Researcher: The binder covers a mostly helical face of a DUF5615 domain-containing protein from a Candidatus Acetothermia bacterium, along with neighbouring loops.

The target is: MAPSFLADECVFQGTIDFLRNRGFEVTRAQDLSLRGAPDREVLLRAQKLNLVLLTNDLEFGDIRRYPPSRHKGISVLKLKDYSSMADVHIVLQDLPTKEEHIAGSLFIVDRRRWRKRLRP

The starting minibinder is: NSAAHLALIAITRNTLLAAARGEADEGEERLRGRRRRPMPAPEALRIFRDFLRRLEERTGFSLDQ

The predicted pose of the binder on its target:
């Protein structure tokens, strides 16, 4: 069973389309009246809705600041341009897709690999 | 899983074509804060060709089989 994501505004629509094609449910922040909202407000909404935050903001990759007890999951995608987007999509094909592997966890995805952050 | 690789290729190609037409990706525009011009077509083609090469390197999948 695939996890459900809340994507902030900086996540490429092409990446949202890719994830949806793979069977993930993805809700956009701009579709929840969060257009222009700070990333922290988007995170809080994701927590309330039991959604995994999908974001480009590397600040969310700090497990000391965002320990698993404080969210329902965060997946940070290191997206800088269309070239990195294409590479990240290849990496995302290998990502474990079952909800129990992604929900409640901090995932970092760059153009080479995915990583699950477990401790500082 | 040829169907999954073909879907990835199609989505990536369509995203790059839209960028070349000036139909910019909203997320890319928000990330850059300045995107209002089309991506040059040669740049889009280069990115797509590099992507196909890397997909083959990572997965073994090739359109030329």
């Amino acid at each position: 069973m695939a996890p459900s994501f809340l994507a902030d505004e900086c996540v490429f629509q092409g990446t949202i389309d890719f994830l949806r094609n793979r069977g993930f449910e993805v809700t956009r922040a701009q579709d929840l009246s969060l257009r222009g909202a700070p990333d922290r407000e988007v995170l809080l909404r994701a927590q309330k809705l039991n959604l995994v935050l999908l974001t480009n903001d590397l600040e969310f990759g700090d497990i000391r600041r965002y320990p698993p007890s404080r969210h329902k999951g965060i997946s940070v995608l290191k997206l800088k341009d269309y070239s990195s987007m294409a590479d990240v999509h290849i990496v995302l094909q290998d990502l474990p897709t079952k909800e129990e592997h992604i929900a409640g966890s901090l995932f970092i995805v760059d153009r080479r690999r995915w990583r699950k952050r477990l401790r500082p | 899983n040829s169907a999954a690789h073909l879907a990835l290729i199609a989505i990536t190609r369509n995203t790059l074509l839209a960028a070349a037409r000036g139909e910019a990706d909203e997320g890319e525009e928000r990330l850059r804060g300045r995107r209002r011009r089309p991506m040059p077509a040669p740049e889009a083609l280069r990115i797509f060709r590099d992507f196909l090469r890397r997909l083959e390197e990572r997965t073994g999948f090739s359109l030329d089989q």

Modeller: Its first and third helices lie against the target's Phe18, Tyr82 and Ile90, while its second reaches the loops around target Phe12 and Lys80. All structures and binding effects here are a model's predictions, presumably sensible but unmeasured.

Researcher: What do E28F, R30K, L31M and R36P do?

Modeller: Predicted affinity rises, making this variant the parent sequence. In the second helix, Phe28 offers target Phe12 and Tyr82 an aromatic partner instead of an acid, and also meets Asp81. Met31 adds target Cys10, and Lys30 preserves the salt bridge to target Glu9. Loop residue Pro36 makes no lasting contact. No single replacement can take the credit.

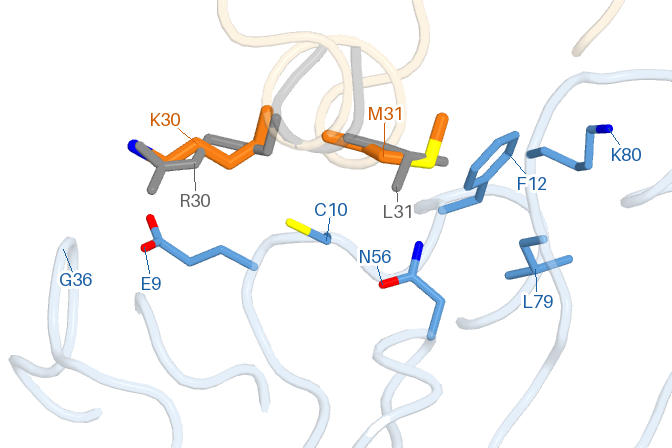
L31M and R30K near target Glu9, Cys10 and Phe12, with old side chains gray, new ones orange and target residues blue. Here and below, any dashes link polar atoms that lie close in one sampled model; the text follows the consensus of the predictions, so the two can differ.

Researcher: What about A7I, T15R, A24E and G27Q?

Modeller: A large predicted loss, with no reliable placement of the binder. Thr15, in the first helix, rests against target Tyr82 and Met85, where a long, charged arginine may fit poorly. The other positions only graze the target.

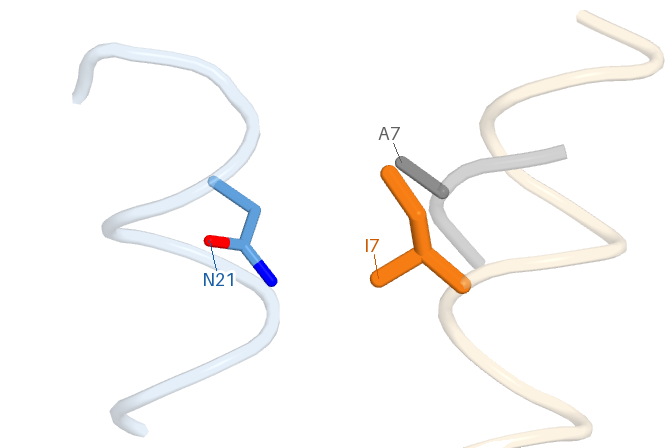
A7I beside target Asn21.

Researcher: And A7F, L16S and R58M?

Modeller: Predicted affinity falls sharply, and the binding arrangement becomes uncertain. Serine shortens the side chain touching target Tyr82. In the third helix, methionine cannot reproduce Arg58's salt bridge to target Asp94 or its hydrogen bond to the Arg112 backbone.

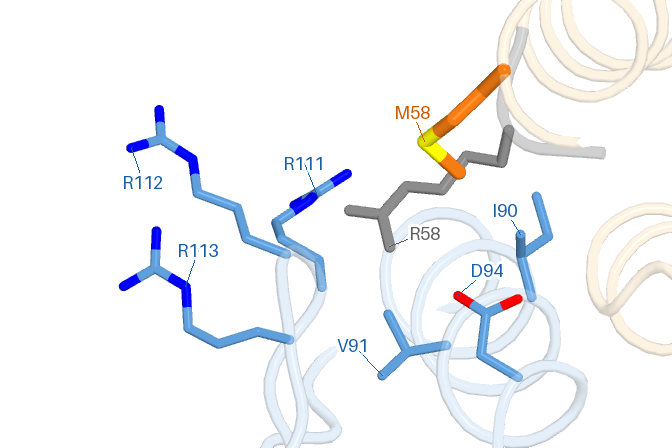
R58M overlaid on the earlier pose, near target Ile90, Asp94 and Arg112.

Researcher: How do A7H, L8V, E26Q and G27Y fare?

Modeller: Predicted affinity is much lower, without a dependable pose. Valine may be too short to replace Leu8 against target Phe18 and Ile90, and glutamine lacks the charge that pairs binder Glu26 with target Arg28.

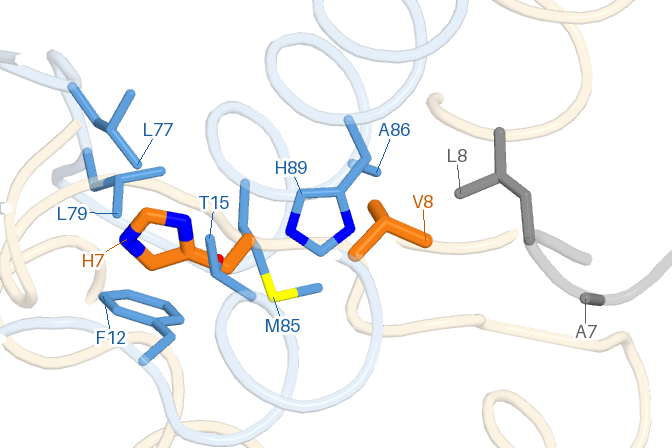
L8V and A7H overlaid on the earlier pose, with target Phe12, Met85 and His89.

Researcher: What happens with F28K and M31F?

Modeller: There is a large predicted loss. Lys28 leaves target Phe12, Asp81 and Tyr82, while Phe31 holds no consistent contact. Binder Lys30 also loses its salt bridge to target Glu9, suggesting that the second helix is unseated.

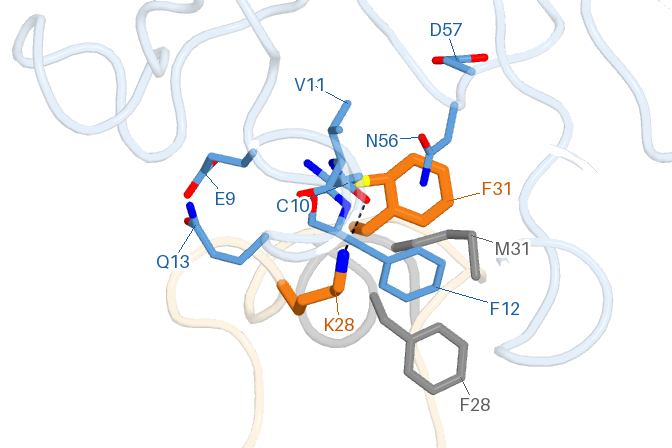
F28K and M31F near target Glu9, Cys10 and Phe12, with the old binder overlaid on the new pose.

Researcher: And A7R, L8V and R54Y?

Modeller: Predicted affinity falls steeply, and no trustworthy complex emerges. Tyrosine removes the third helix's salt bridge from Arg54 to target Asp87. Position 8 again shrinks and position 7 again grows, so the cause stays ambiguous.

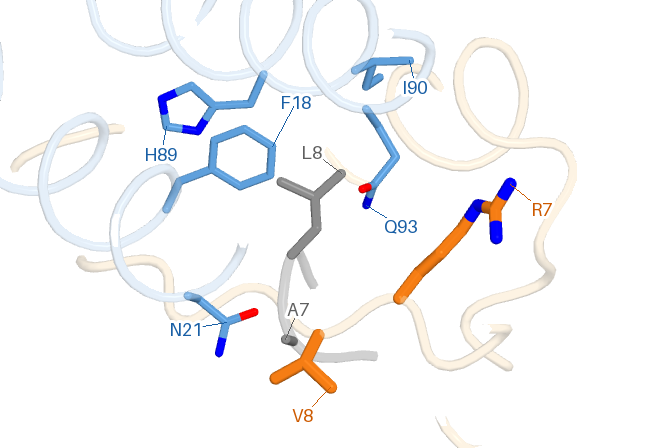
L8V and A7R overlaid on the earlier pose, near target Phe18, Asn21 and Ile90.

Researcher: What about I11T, A19L and K30S?

Modeller: The predicted loss is large, with the binder's position unresolved. Threonine offers less nonpolar surface than Ile11 does against target Phe18, leucine may crowd target Tyr82, and serine gives up the charge pairing with target Glu9.

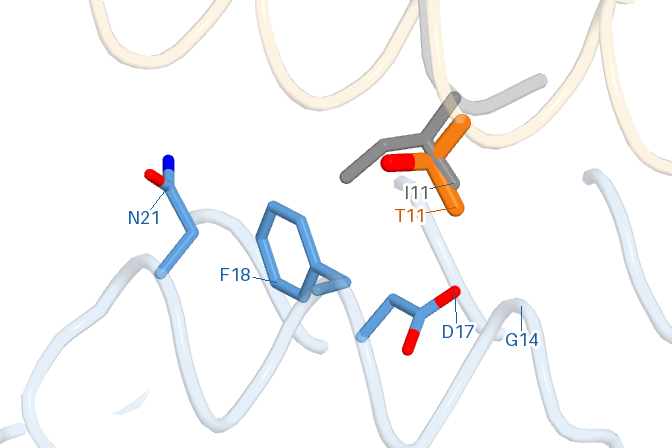
I11T beside target Gly14, Asp17, Phe18 and Asn21.

Researcher: How do H5N and F51Y compare?

Modeller: Predicted affinity is higher, and both enter the parent sequence. Asn5 hydrogen-bonds to target Gln93, which histidine only brushes. Tyr51 keeps an aromatic ring against target Ala86 and Ile90. Binder Leu8 trades target His89 and Ile90 for Asn21 and Arg22, and binder Thr12 gains a hydrogen bond to His89. The added polar contacts may explain the gain.

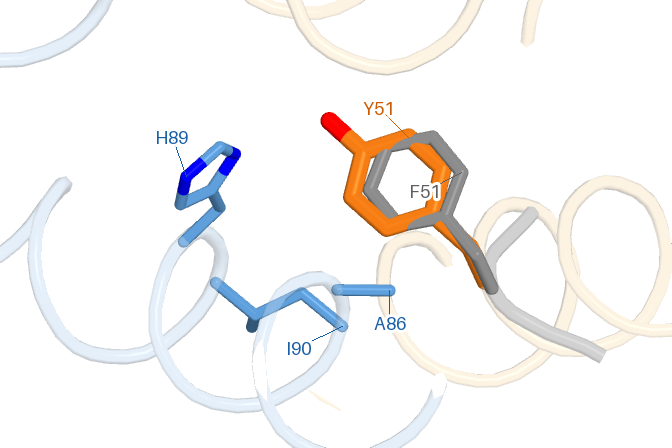
F51Y beside target Ala86, His89 and Ile90.

Researcher: And R35P with M39Q, in the loop after the second helix?

Modeller: Predicted affinity is far lower, with no convincing pose. Glutamine puts a polar amide where Met39 meets target Tyr82. Binder Arg35 has no regular target partner, though proline could restrict the loop's shape.

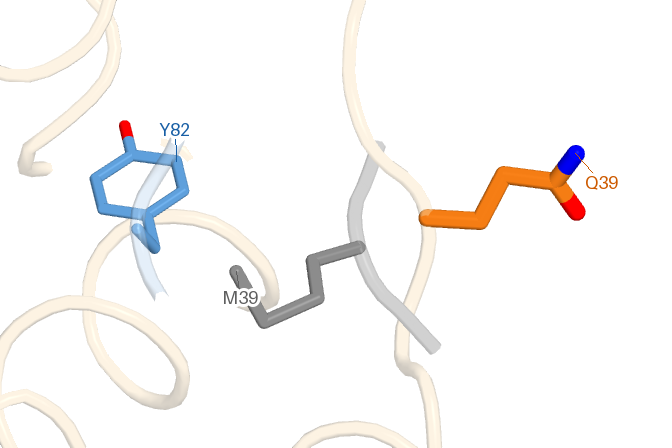
M39Q overlaid on the earlier pose, beside target Tyr82.

Researcher: What do L8I, I11K, A19G and F28I do?

Modeller: They bring a large predicted loss and an uncertain placement. Lysine introduces charge beside target Phe18, and Ile8 branches differently there. Glycine and Ile28 remove a methyl group and a ring from around target Tyr82, plausibly loosening that patch too.

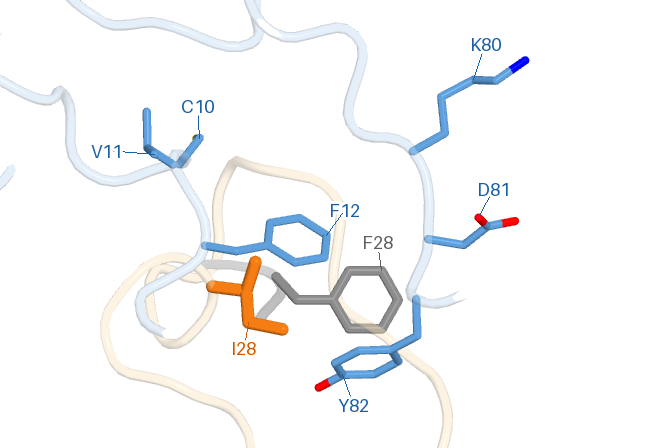
F28I overlaid on the earlier pose, near target Phe12, Asp81 and Tyr82.

Researcher: What about M31I and I47K?

Modeller: Predicted affinity falls a long way. The shorter, branched Ile31 retains target Cys10 but loses Phe12 and Lys80. Lys47, in the third helix, hydrogen-bonds to target Ser83 but leaves Tyr82. The new bond apparently cannot offset the lost packing.

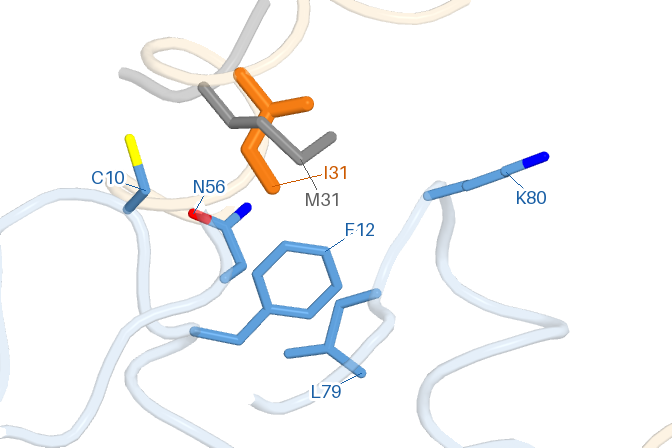
M31I near target Cys10, Phe12 and Lys80.

Researcher: And I9V, A20V and E29R?

Modeller: This is a predicted gain, and the variant becomes the parent sequence. The contacts do not explain it. None of the old side chains engages the target consistently, and among the new ones only Val9 skims target Gln93. Binder Met31 even loses target Phe12.

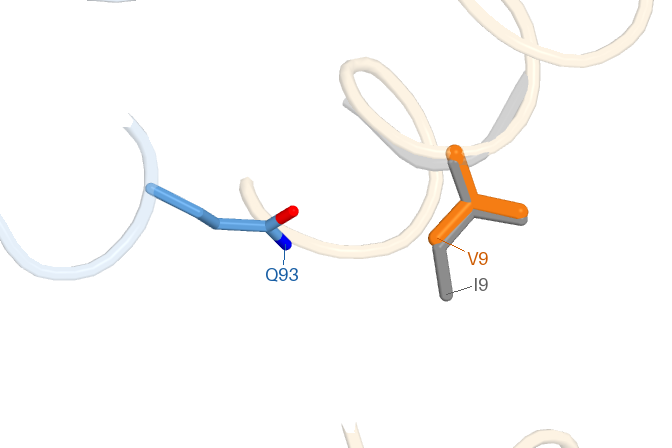
I9V beside target Gln93.

Researcher: How do A19M, F28Y and M39V fare?

Modeller: Predicted affinity is much lower. Met19 and Tyr28 still touch target Tyr82, but Tyr28 loses target Asp81 and the shorter Val39 loses Tyr82. Binder Thr15 and Leu16 also part from that tyrosine, perhaps because added bulk disturbs the cluster around it.

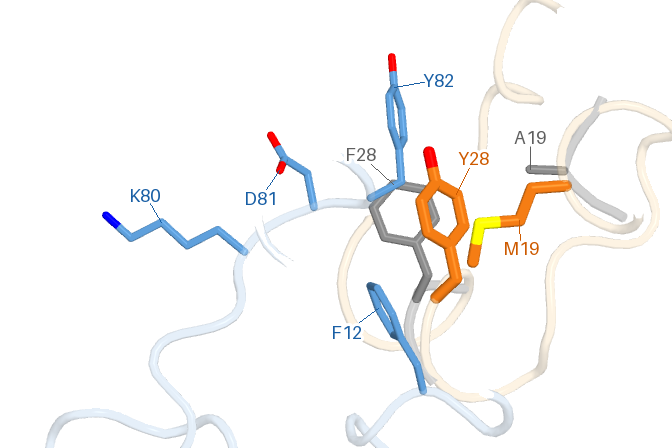
F28Y and A19M near target Phe12, Asp81 and Tyr82.

Researcher: What happens with A7V, A24G and R58E?

Modeller: Predicted affinity falls heavily, leaving no credible pose. Glutamate reverses the charge facing target Asp94, probably turning attraction into repulsion. Val7 adds bulk near target Asn21, and Gly24 may loosen the loop beside target Tyr82.

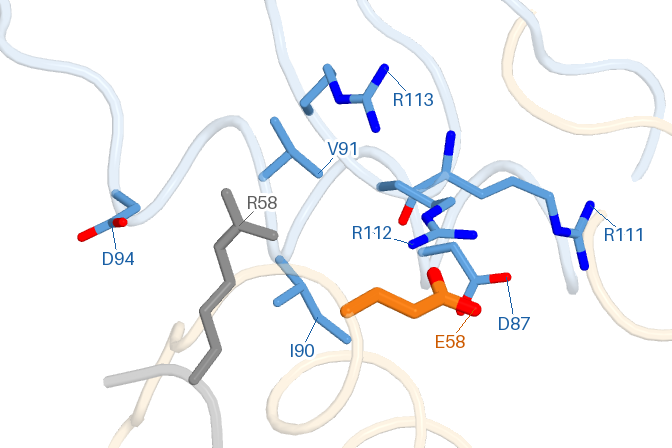
R58E overlaid on the earlier pose, near target Asp94 and Arg112.

Researcher: And F28E with M31R?

Modeller: The result is a large predicted loss. Glu28, the starting residue, keeps target Phe12 and Tyr82 but loses Asp81. Arg31 keeps target Cys10 and hydrogen-bonds to the Lys80 backbone. Both introduce charge where nonpolar side chains seem better suited.

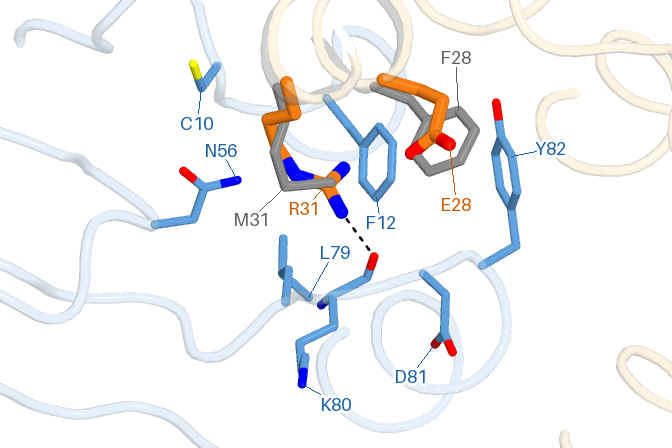
M31R and F28E near target Cys10, Phe12, Lys80 and Tyr82.

Researcher: What about I11L, T15M, A24N and F28W?

Modeller: Predicted affinity is far lower, and the binder shifts. Asn24 gains a hydrogen bond to target Tyr82, but the bulkier Met15 and Trp28 both lose that residue. Leu11 loses target Asn21, and binder Leu8 leaves target Phe18, suggesting a poorer fit along the first helix.

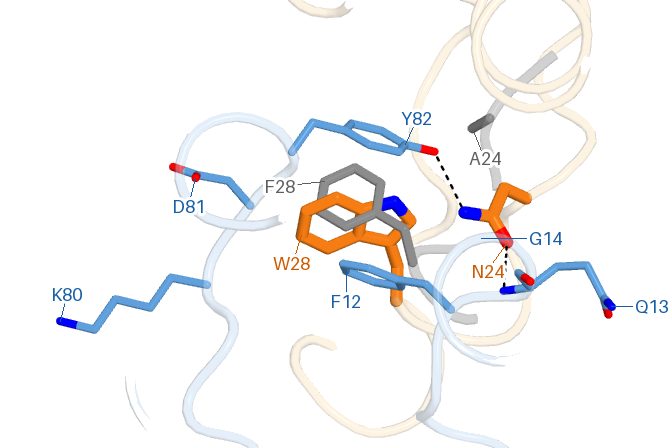
F28W and A24N near target Phe12, Gln13 and Tyr82.

Researcher: How do A19T, E26P and Y51W compare?

Modeller: Predicted affinity falls markedly. Pro26 forfeits salt bridges to target Arg28 and Arg35 and a hydrogen bond to Gln30. Trp51 swaps the hydrogen bond that the parent's Tyr51 makes with target Gln93 for one to the Ala86 backbone. Thr19 still meets target Tyr82. The lost charge pairing is a plausible cause.

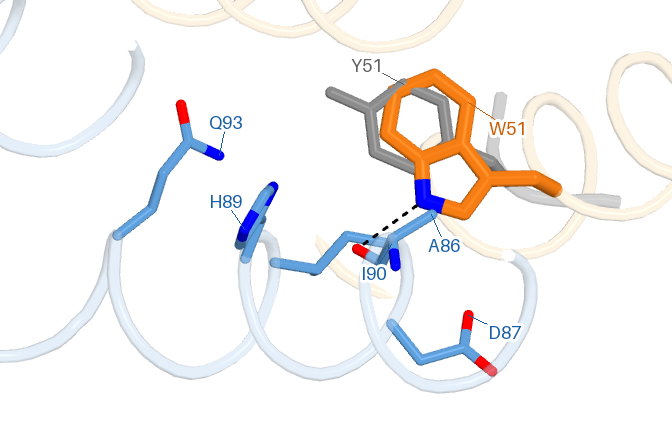
Y51W near target Ala86, Ile90 and Gln93.

Researcher: And A7S, L8F, L16M and R58Q?

Modeller: The predicted loss is large, and the binder cannot be placed reliably. Phe8 may crowd target Phe18, while neutral Gln58 cannot form the salt bridge to target Asp94. The subtler changes near target Asn21 and Tyr82 could also contribute.

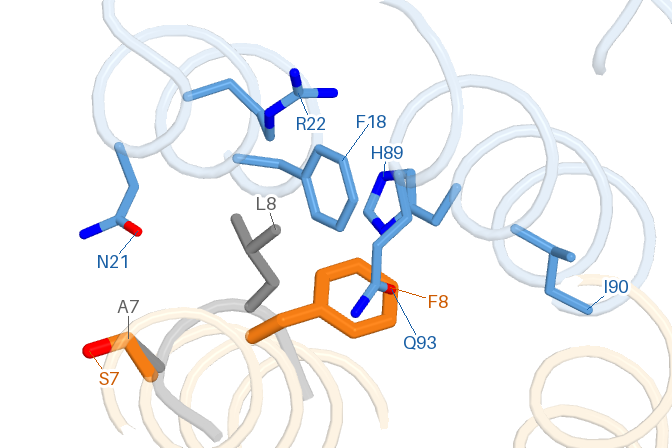
L8F and A7S overlaid on the earlier pose, near target Phe18, Asn21 and Arg22.

Researcher: Which design is best overall?

Modeller: The one carrying H5N, I9V, A20V, E28F, E29R, R30K, L31M, R36P and F51Y. Its predicted affinity is far higher than the starting design's, and its interface is modelled with confidence.

Its sequence is: NSAANLALVAITRNTLLAAVRGEADEGFRKMRGRRPRPMPAPEALRIFRDYLRRLEERTGFSLDQ

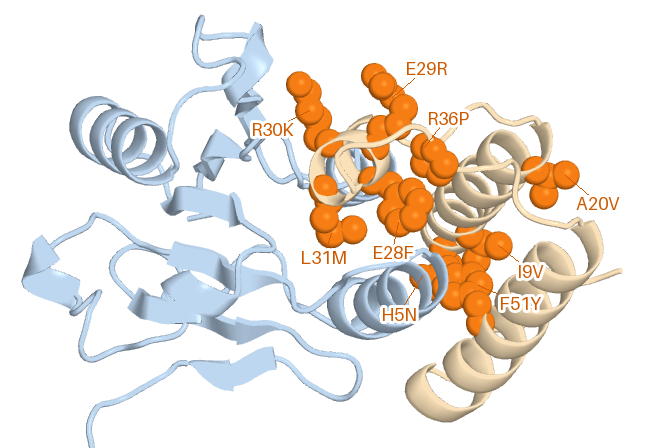
The final complex, with the target pale blue, the binder pale orange and side chains differing from the start as orange spheres.

Researcher: What does this target want from a binder?

Modeller: The predictions favor closely fitted, largely nonpolar patches. Binder Leu8 and Ile11 cover target Phe18. Binder Thr15, Leu16, Ala19, Phe28 and Met39 surround target Tyr82, while flexible Met31 reaches target Cys10 and Lys80. Binder Tyr51 and Leu55 cover target Ile90.

Around these, they favor complementary charges: an acid at binder position 26 for target Arg28 and Arg35, and bases at 30, 54 and 58 for target Glu9, Asp87 and Asp94. Binder Asn5 and Tyr51 hydrogen-bond to target Gln93, Thr12 to His89, and Asp25 to the backbone of Gln13 and Gly14.

They argue against removing those charges, putting charge into the nonpolar patches, or resizing the side chains around target Phe18 and Tyr82. Every variant replacing binder Ala7 also shows a large predicted loss. Because replacements always come in groups, each single-position preference remains an inference.